Nanobody mutations against the circadian clock protein KaiB

The target was KaiB, a component of the cyanobacterial circadian clock. Its binding site combined hydrophobic and charged side chains on several strands with a neighboring helix and surrounding loops.

Target sequence: MASDFSKDPSPRLDPSPPIHHKQNEFYVLYLYVAGSNSHSRWAINELESICSEYLPGRHEIRIIDIYEHPDLAESERIVATPTLIKKLPPPLRKFIGDLSDRESILIGLDIW

Starting nanobody (VHH) sequence: EVQLVESGGGLVQAGGSLRLSCVASGIGANLDMMAWYRQPPGNERDWVATIYKEYLMYADSVKGRFTVSRDNAKNTLYLQMNSLEPEDTATYYCWDEERNIWGQGTLVTVSS

Predicted complex (target, then binder):
């Protein structure tokens, strides 16, 4: 593998979640995948489905292939794929693992 | 490679105003997803404000008193702080959320 990984982001502490973050909020979600394979495509499709069902019209999804963007993977300290990070709204939340259990994802990323 | 440098902190009396600046430099620097956090003495870092595209988000404790803004031509993020209270005493940090890069912080002390 010839690609460089960039700096992983430092771990982020979750301040007490403000109540105002749960009303009419816009979500920015980063999905880290490893290459263009069936596992990555499934994870992308599942995330899109979740966002369409629970966050219609108020989400933005960005797909980060760790082989194409090793700097971003290093900055977030991605140790497994897929990894899903809620960048916005604050606080930052991270879910590591496959996306097969929607309820765990909604709870883990504080989506409502 | 991206660096953030905060400035503008200092001693101010309660009821006063202060403007913090955060200058981003280095290859790839931009202000697309930026936030202010603060760390009161002896406490954890608390979220203050975030700016992303047209979205401005504030913690309840600072709404109506603080304004986040940016000047992309100068690669500078601002935090205008009005009606300061002693509880606003903290080290203020800017954060590039996209790259997970923090500045060194600037101390704000609000005296009664």
């Amino acid at each position: 593998m010839a690609s460089d990984f960039s700096k992983d982001p430092s771990p982020r502490l979750d301040p007490s979640p403000p109540i105002h973050h749960k009303q009419n909020e816009f979500y920015v979600l980063y999905l880290y995948v490893a290459g263009s394979n069936s596992h990555s495509r499934w994870a992308i499709n599942e995330l899109e489905s979740i966002c369409s069902e629970y966050l219609p019209g108020r989400h933005e999804i960005r797909i980060i292939d760790i082989y194409e963007h090793p700097d971003l993977a290093e900055s977030e300290r991605i140790v497994a794929t897929p990894t899903l990070i809620k960048k916005l709204p604050p606080p930052l939340r991270k879910f590591i693992g496959d996306l097969s259990d929607r309820e765990s994802i909604l709870i883990g990323l504080d989506i409502w | 490679e991206v660096q953030l440098v905060e400035s503008g902190g200092g001693l101010v009396q309660a009821g006063g105003s202060l403007r913090l600046s955060c200058v981003a430099s280095g290859i790839g620097a931009n202000l697309d997803m930026m936030a202010w956090y603060r760390q009161p003495p002896g406490n954890e870092r608390d979220w203050v404000a975030t700016i992303y595209k047209e979205y401005l988000m504030y913690a309840d404790s600072v709404k109506g008193r603080f304004t986040v803004s940016r000047d992309n031509a100068k690669n500078t993020l601002y935090l205008q702080m009005n009606s300061l209270e002693p509880e606003d005493t903290a080290t203020y940090y800017c954060w590039d959320e996209e790259r997970n890069i923090w500045g060194q912080g600037t101390l704000v002390t609000v005296s009664s």

In the starting model, the binder's CDR2 lay against target Phe26, Val28, Glu60 and Leu88, while CDR3 reached target Tyr30, Arg62, Ser75 and Lys87. Binder Met33 in CDR1 rested on target Lys87 and Leu88, and framework Trp47 met target Pro90. All structures and outcomes here were computed, and none was confirmed by experiment. Each mutant was made from the best binder at that point, called the template.

1. W95V shortened a CDR3 tryptophan that only grazed target Leu92. The mutation was predicted to be damaging, and the mutant could not be placed reliably on KaiB. So slight a contact did not explain the loss, although the large ring may have supported the shape of CDR3.

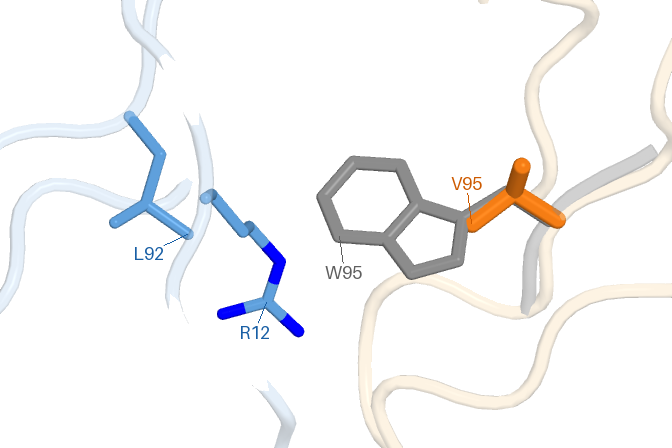
W95V laid onto the template's pose, with the old side chain in gray, the new one in orange, and target Arg12 and Leu92 in blue. Here and below, any dashes link polar atoms that lie close in one sampled model; the text follows the consensus of the predictions, so the two can differ.

2. Y55F removed the hydroxyl from a CDR2 tyrosine that rested against target Phe26. This mutant was expected to be a weaker binder, and it gave no dependable pose. Since the ring remained, a polar tip may have mattered at this position.

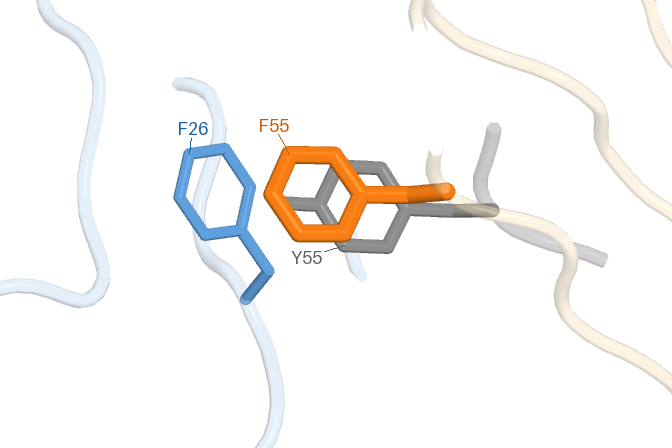
Y55F beside target Phe26.

3. E98G removed a CDR3 side chain that lay against target Tyr30 and formed a salt bridge with target Arg62. The change was predicted to be advantageous, and the mutant became the template. Gly98 only brushed target Tyr30 and Leu72, but the binder shifted, bringing its Tyr52 against target Phe26 and its Asn100 against target Glu76. Holding a carboxylate in this partly hydrophobic spot may have cost more than the salt bridge returned.

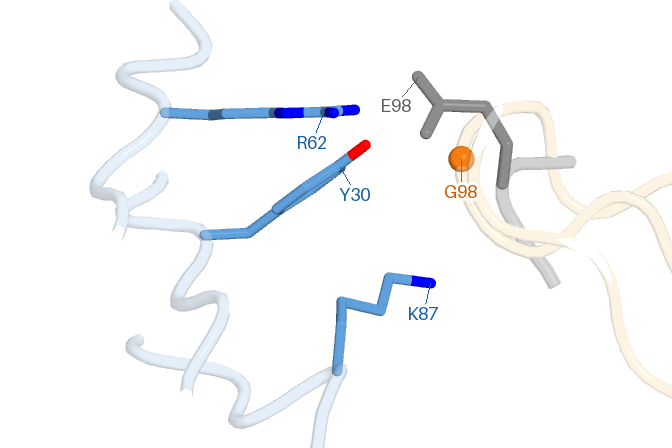
E98G with target Tyr30, Arg62 and Lys87.

4. N100H replaced a CDR3 asparagine that hydrogen-bonded to the backbone of target Ser75 and touched target Glu76. A much weaker binder was expected. His100 contacted target Leu72 and hydrogen-bonded to target Ser75 and Glu76, but the pose moved. Binder Glu97 traded its backbone hydrogen bond to target Lys87 for a salt bridge and approached the like charge of target Glu76, while binder Met33 left target Tyr30. These knock-on changes probably outweighed the local gains.

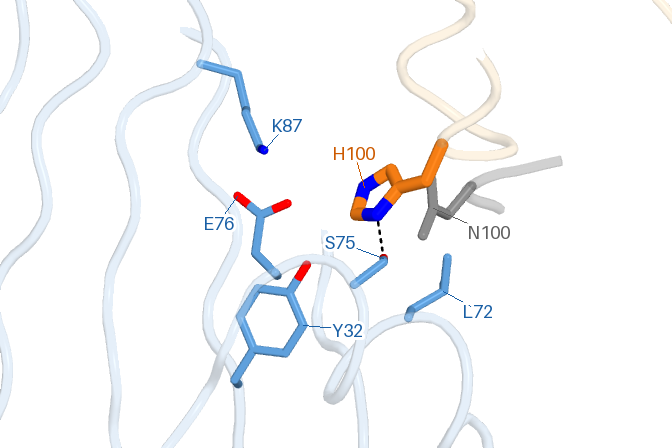
N100H with target Leu72, Ser75, Glu76 and Lys87.

5. Y52R replaced a CDR2 tyrosine that packed against target Phe26, Val28, Glu60 and Leu88 and hydrogen-bonded to target Glu60 and Arg62. It was predicted to be severely damaging, and no reliable complex emerged. Arginine could in principle pair with the target glutamate, but its flexible chain was probably a poor substitute for a ring on this hydrophobic patch.

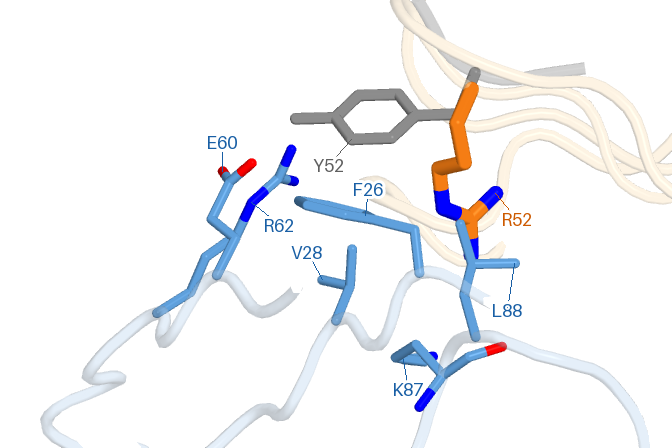
Y52R laid onto the template's pose, near target Phe26, Val28, Glu60, Arg62 and Leu88.

6. Y55R, M57R and E97L were made together. In CDR2, Tyr55 had touched target Phe26, and Met57 target Leu88 and Pro89; in CDR3, Glu97 had leaned on target Lys87 and bonded to it through the binder backbone. The combination was predicted to be advantageous, and all three were carried forward. In a shifted pose, Arg55 stayed on target Phe26, Arg57 formed a salt bridge with target Glu25, and Leu97 kept the backbone bond while reaching target Leu88. Binder Arg99 gained a backbone hydrogen bond to target Ser75, and binder Tyr52 left target Phe26. Better charge matching or hydrophobic packing may have helped, but no single mutation could be credited.

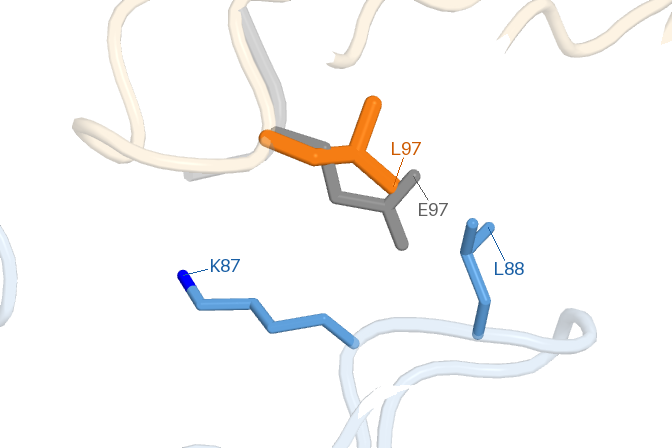
E97L with target Lys87 and Leu88, the earlier binder laid onto the new pose.

7. G98I added a branched hydrophobic side chain where glycine had only skimmed target Tyr30, Tyr32, Leu72, Glu76 and Lys87. The mutant was expected to be a much stronger binder and became the template. Ile98 settled against target Tyr30 as the pose adjusted. That nonpolar contact apparently outweighed the loss of binder Met33's contact with target Val28 and binder Asn100's bond to target Ser75.

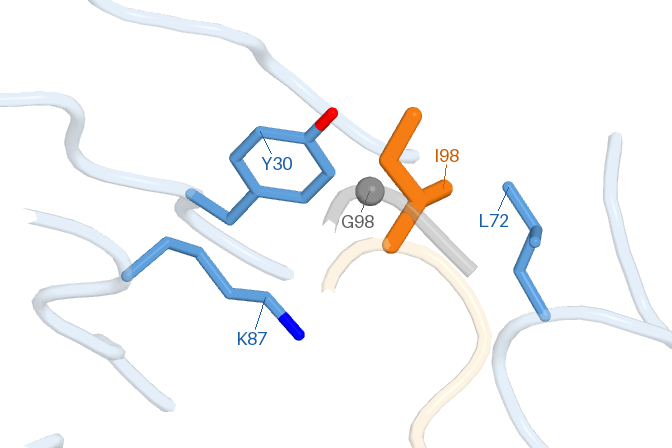
G98I with target Tyr30, Leu72 and Lys87.

8. R55L, R57E and L97A were combined. Binder Arg55 had rested on target Phe26, Arg57 by now had no persistent partner, and the Leu97 backbone bonded to target Lys87. Together they were predicted to be highly damaging. The pose changed, Leu55 only grazed target Leu88, Glu57 found no steady contact, and Ala97 kept the backbone bond. Lost packing on target Phe26, added negative charge or reduced bulk at binder position 97 could each have contributed.

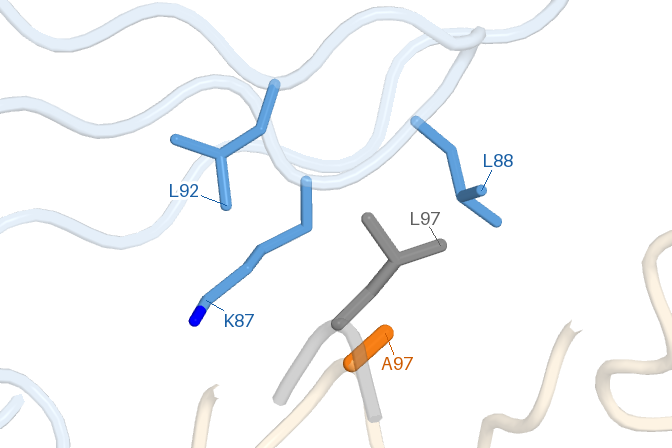
L97A with target Lys87, Leu88 and Leu92.

9. I98W enlarged the side chain that sat against target Tyr30. The result was expected to be a far weaker binder, with no trustworthy placement on the target. The space that accepted isoleucine was probably too tight for an indole ring.

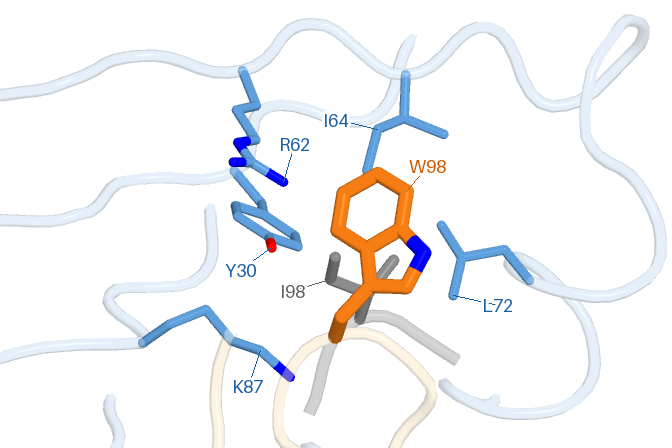
I98W with target Tyr30, Arg62, Ile64, Leu72 and Lys87.

10. N100L exchanged the amide beside target Glu76 for a hydrocarbon. This was predicted to be severely damaging. Leu100 still touched target Glu76, but the binder moved, bringing its framework Tyr37 and Glu44 to target Asp14 and Pro15 and pulling its Ile98 off target Tyr30. Leucine probably suited the acidic helix surface poorly, and the new framework contacts did not appear to compensate.

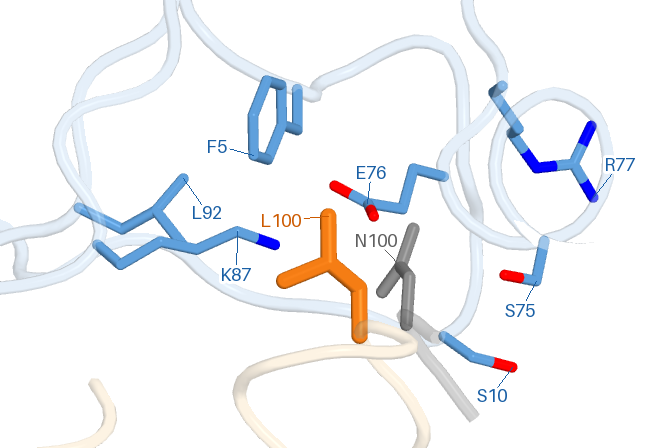
N100L with target Ser75, Glu76, Arg77 and Lys87.

11. Y52R, K53R and I98V came together. Binder Tyr52 had covered target Val28 and Leu88 and hydrogen-bonded to target Glu60, binder Lys53 had paired with that glutamate, and binder Ile98 had met target Tyr30. A much weaker binder was expected. In the altered pose both arginines formed salt bridges with target Glu60, but Arg52 lay on target Phe26 instead of the tyrosine's patch, and Val98 made only glancing contacts. Charge pairing apparently could not replace close packing, though the individual effects were not separable.

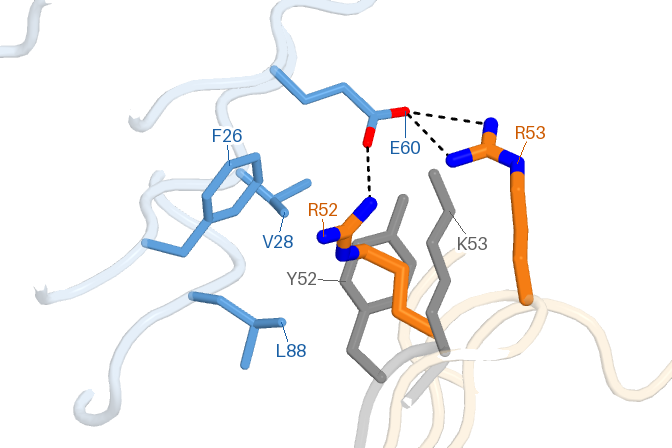
Y52R and K53R with target Phe26, Val28, Glu60 and Leu88.

12. Y52F kept the ring that lay on target Val28 and Leu88 and removed the hydroxyl available to bond with target Glu60. The mutation was predicted to be highly damaging, and the model found no convincing pose. This suggested that the position needed the hydrogen bond as well as the aromatic surface.

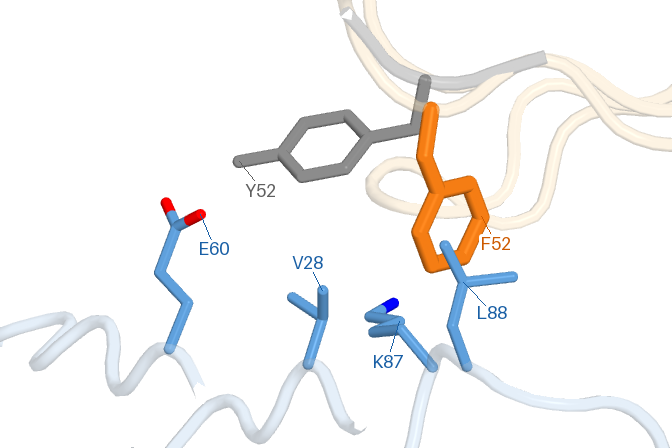
Y52F laid onto the template's pose, near target Val28, Glu60, Lys87 and Leu88.

13. L97Q placed a polar side chain on the residue whose backbone bonded to target Lys87. The mutant was expected to be a far weaker binder. Gln97 kept that bond and also bonded to the lysine's backbone, and binder Asn100 regained target Ser75, while binder Met33 lost target Tyr30. The contacts did not clearly explain so large a loss, but a polar amide may have been costly near target Leu88.

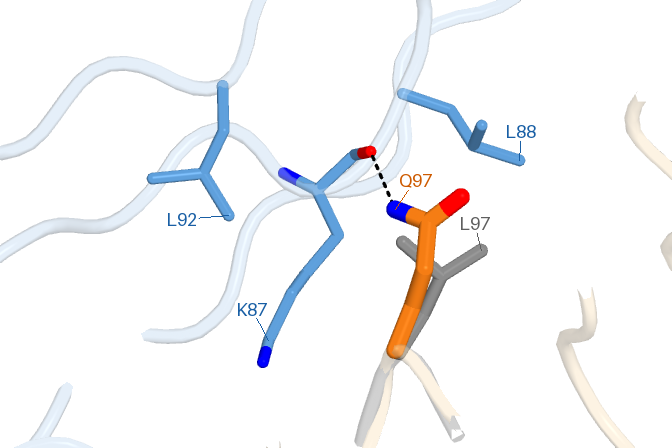
L97Q with target Lys87, Leu88 and Leu92.

14. R55F put an aromatic ring in place of the arginine lying against target Phe26. It was predicted to be damaging. Phe55 went instead to target Leu88, Pro89 and Pro90, and in the shifted pose binder Thr50 lost target Leu88. As with Y55F, the position seemed to prefer a side chain with a polar end.

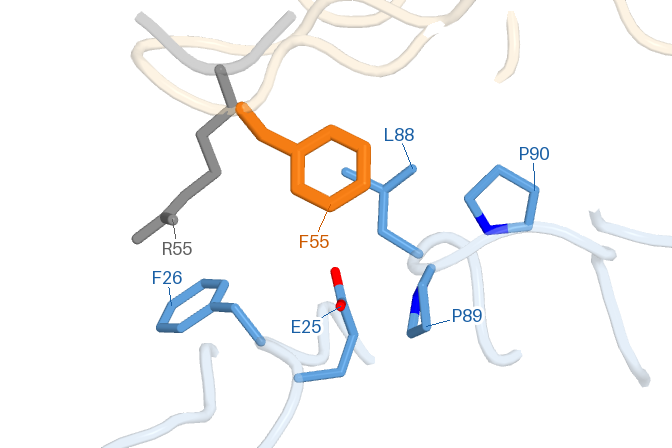
R55F with target Phe26, Leu88, Pro89 and Pro90, the earlier binder laid onto the new pose.

15. Y52N, L97S and N100R altered both CDR2 and CDR3. The tyrosine had engaged target Val28, Glu60 and Leu88, the leucine backbone target Lys87, and the asparagine target Glu76. The set was predicted to be severely damaging and left the binding pose uncertain. Earlier mutants had shown all three positions to be sensitive, so any of these mutations might have been responsible.

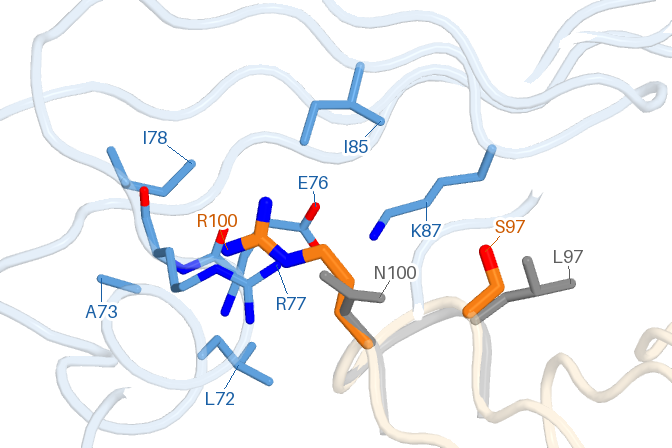
N100R and L97S laid onto the template's pose, near target Leu72, Glu76, Arg77 and Lys87.

16. I98S swapped the hydrocarbon against target Tyr30 for a small hydroxyl-bearing side chain. This mutant was expected to be a much weaker binder. Ser98 hydrogen-bonded to target Tyr30, while binder Met33 regained target Val28 and binder Asn100 regained target Ser75. Covering the target tyrosine with nonpolar surface appeared to be worth more than bonding to it.

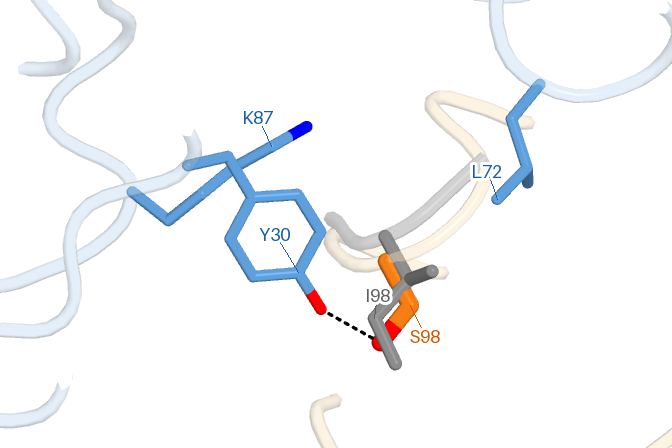
I98S with target Tyr30, Leu72 and Lys87.

17. L31I, K53G and I98D changed a CDR1 leucine with no lasting target contact, the lysine paired with target Glu60, and the isoleucine on target Tyr30. The combination was predicted to be highly damaging. Ile31 and Gly53 had no steady partners, while Asp98 bonded to target Tyr30, paired with target Arg62 and touched target Leu72. As the pose shifted, binder Arg55 took over the salt bridge to target Glu60, binder Tyr52 lost its hydrogen bond there, and binder Met33 left target Tyr30 and Leu88. The result fitted an acid being unfavorable at binder position 98, though losing the lysine may also have mattered.

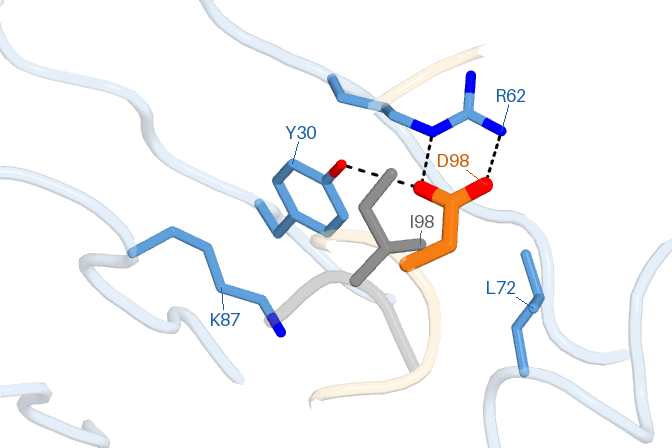
I98D with target Tyr30, Arg62, Leu72 and Lys87.

The best design was mutant 7, which carried Y55R, M57R, E97L and E98I relative to the start. It had a confidently modelled interface and was expected to be a much stronger binder than the starting nanobody.

Final sequence: EVQLVESGGGLVQAGGSLRLSCVASGIGANLDMMAWYRQPPGNERDWVATIYKERLRYADSVKGRFTVSRDNAKNTLYLQMNSLEPEDTATYYCWDLIRNIWGQGTLVTVSS

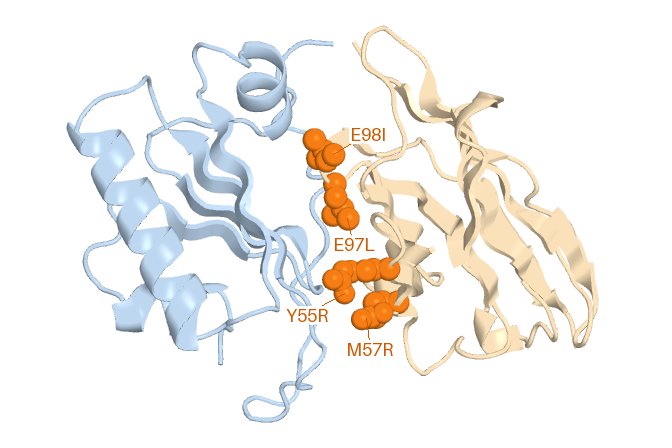
The final complex, with KaiB in pale blue, the nanobody in pale orange and the side chains that differ from the start as orange spheres.

The predictions favored a binder anchored by Tyr52 and Ile98. Tyrosine supplied both a ring for target Val28 and Leu88 and a hydroxyl for target Glu60, which also paired with binder Lys53. Isoleucine gave target Tyr30 a medium-sized hydrophobic partner, where tiny, polar or very bulky residues fared much worse. Around these, the models preferred binder Leu97 with its backbone bonded to target Lys87, a small polar Asn100 beside target Glu76, and a long, polar-tipped residue at binder position 55 against target Phe26. They also favored keeping binder Trp95 near target Leu92, while the separate value of binder Arg57 remained unresolved. Above all, the predictions argued against trading well-fitted packing for extra hydrogen bonds or salt bridges, which often came with a displaced pose and lost contacts elsewhere.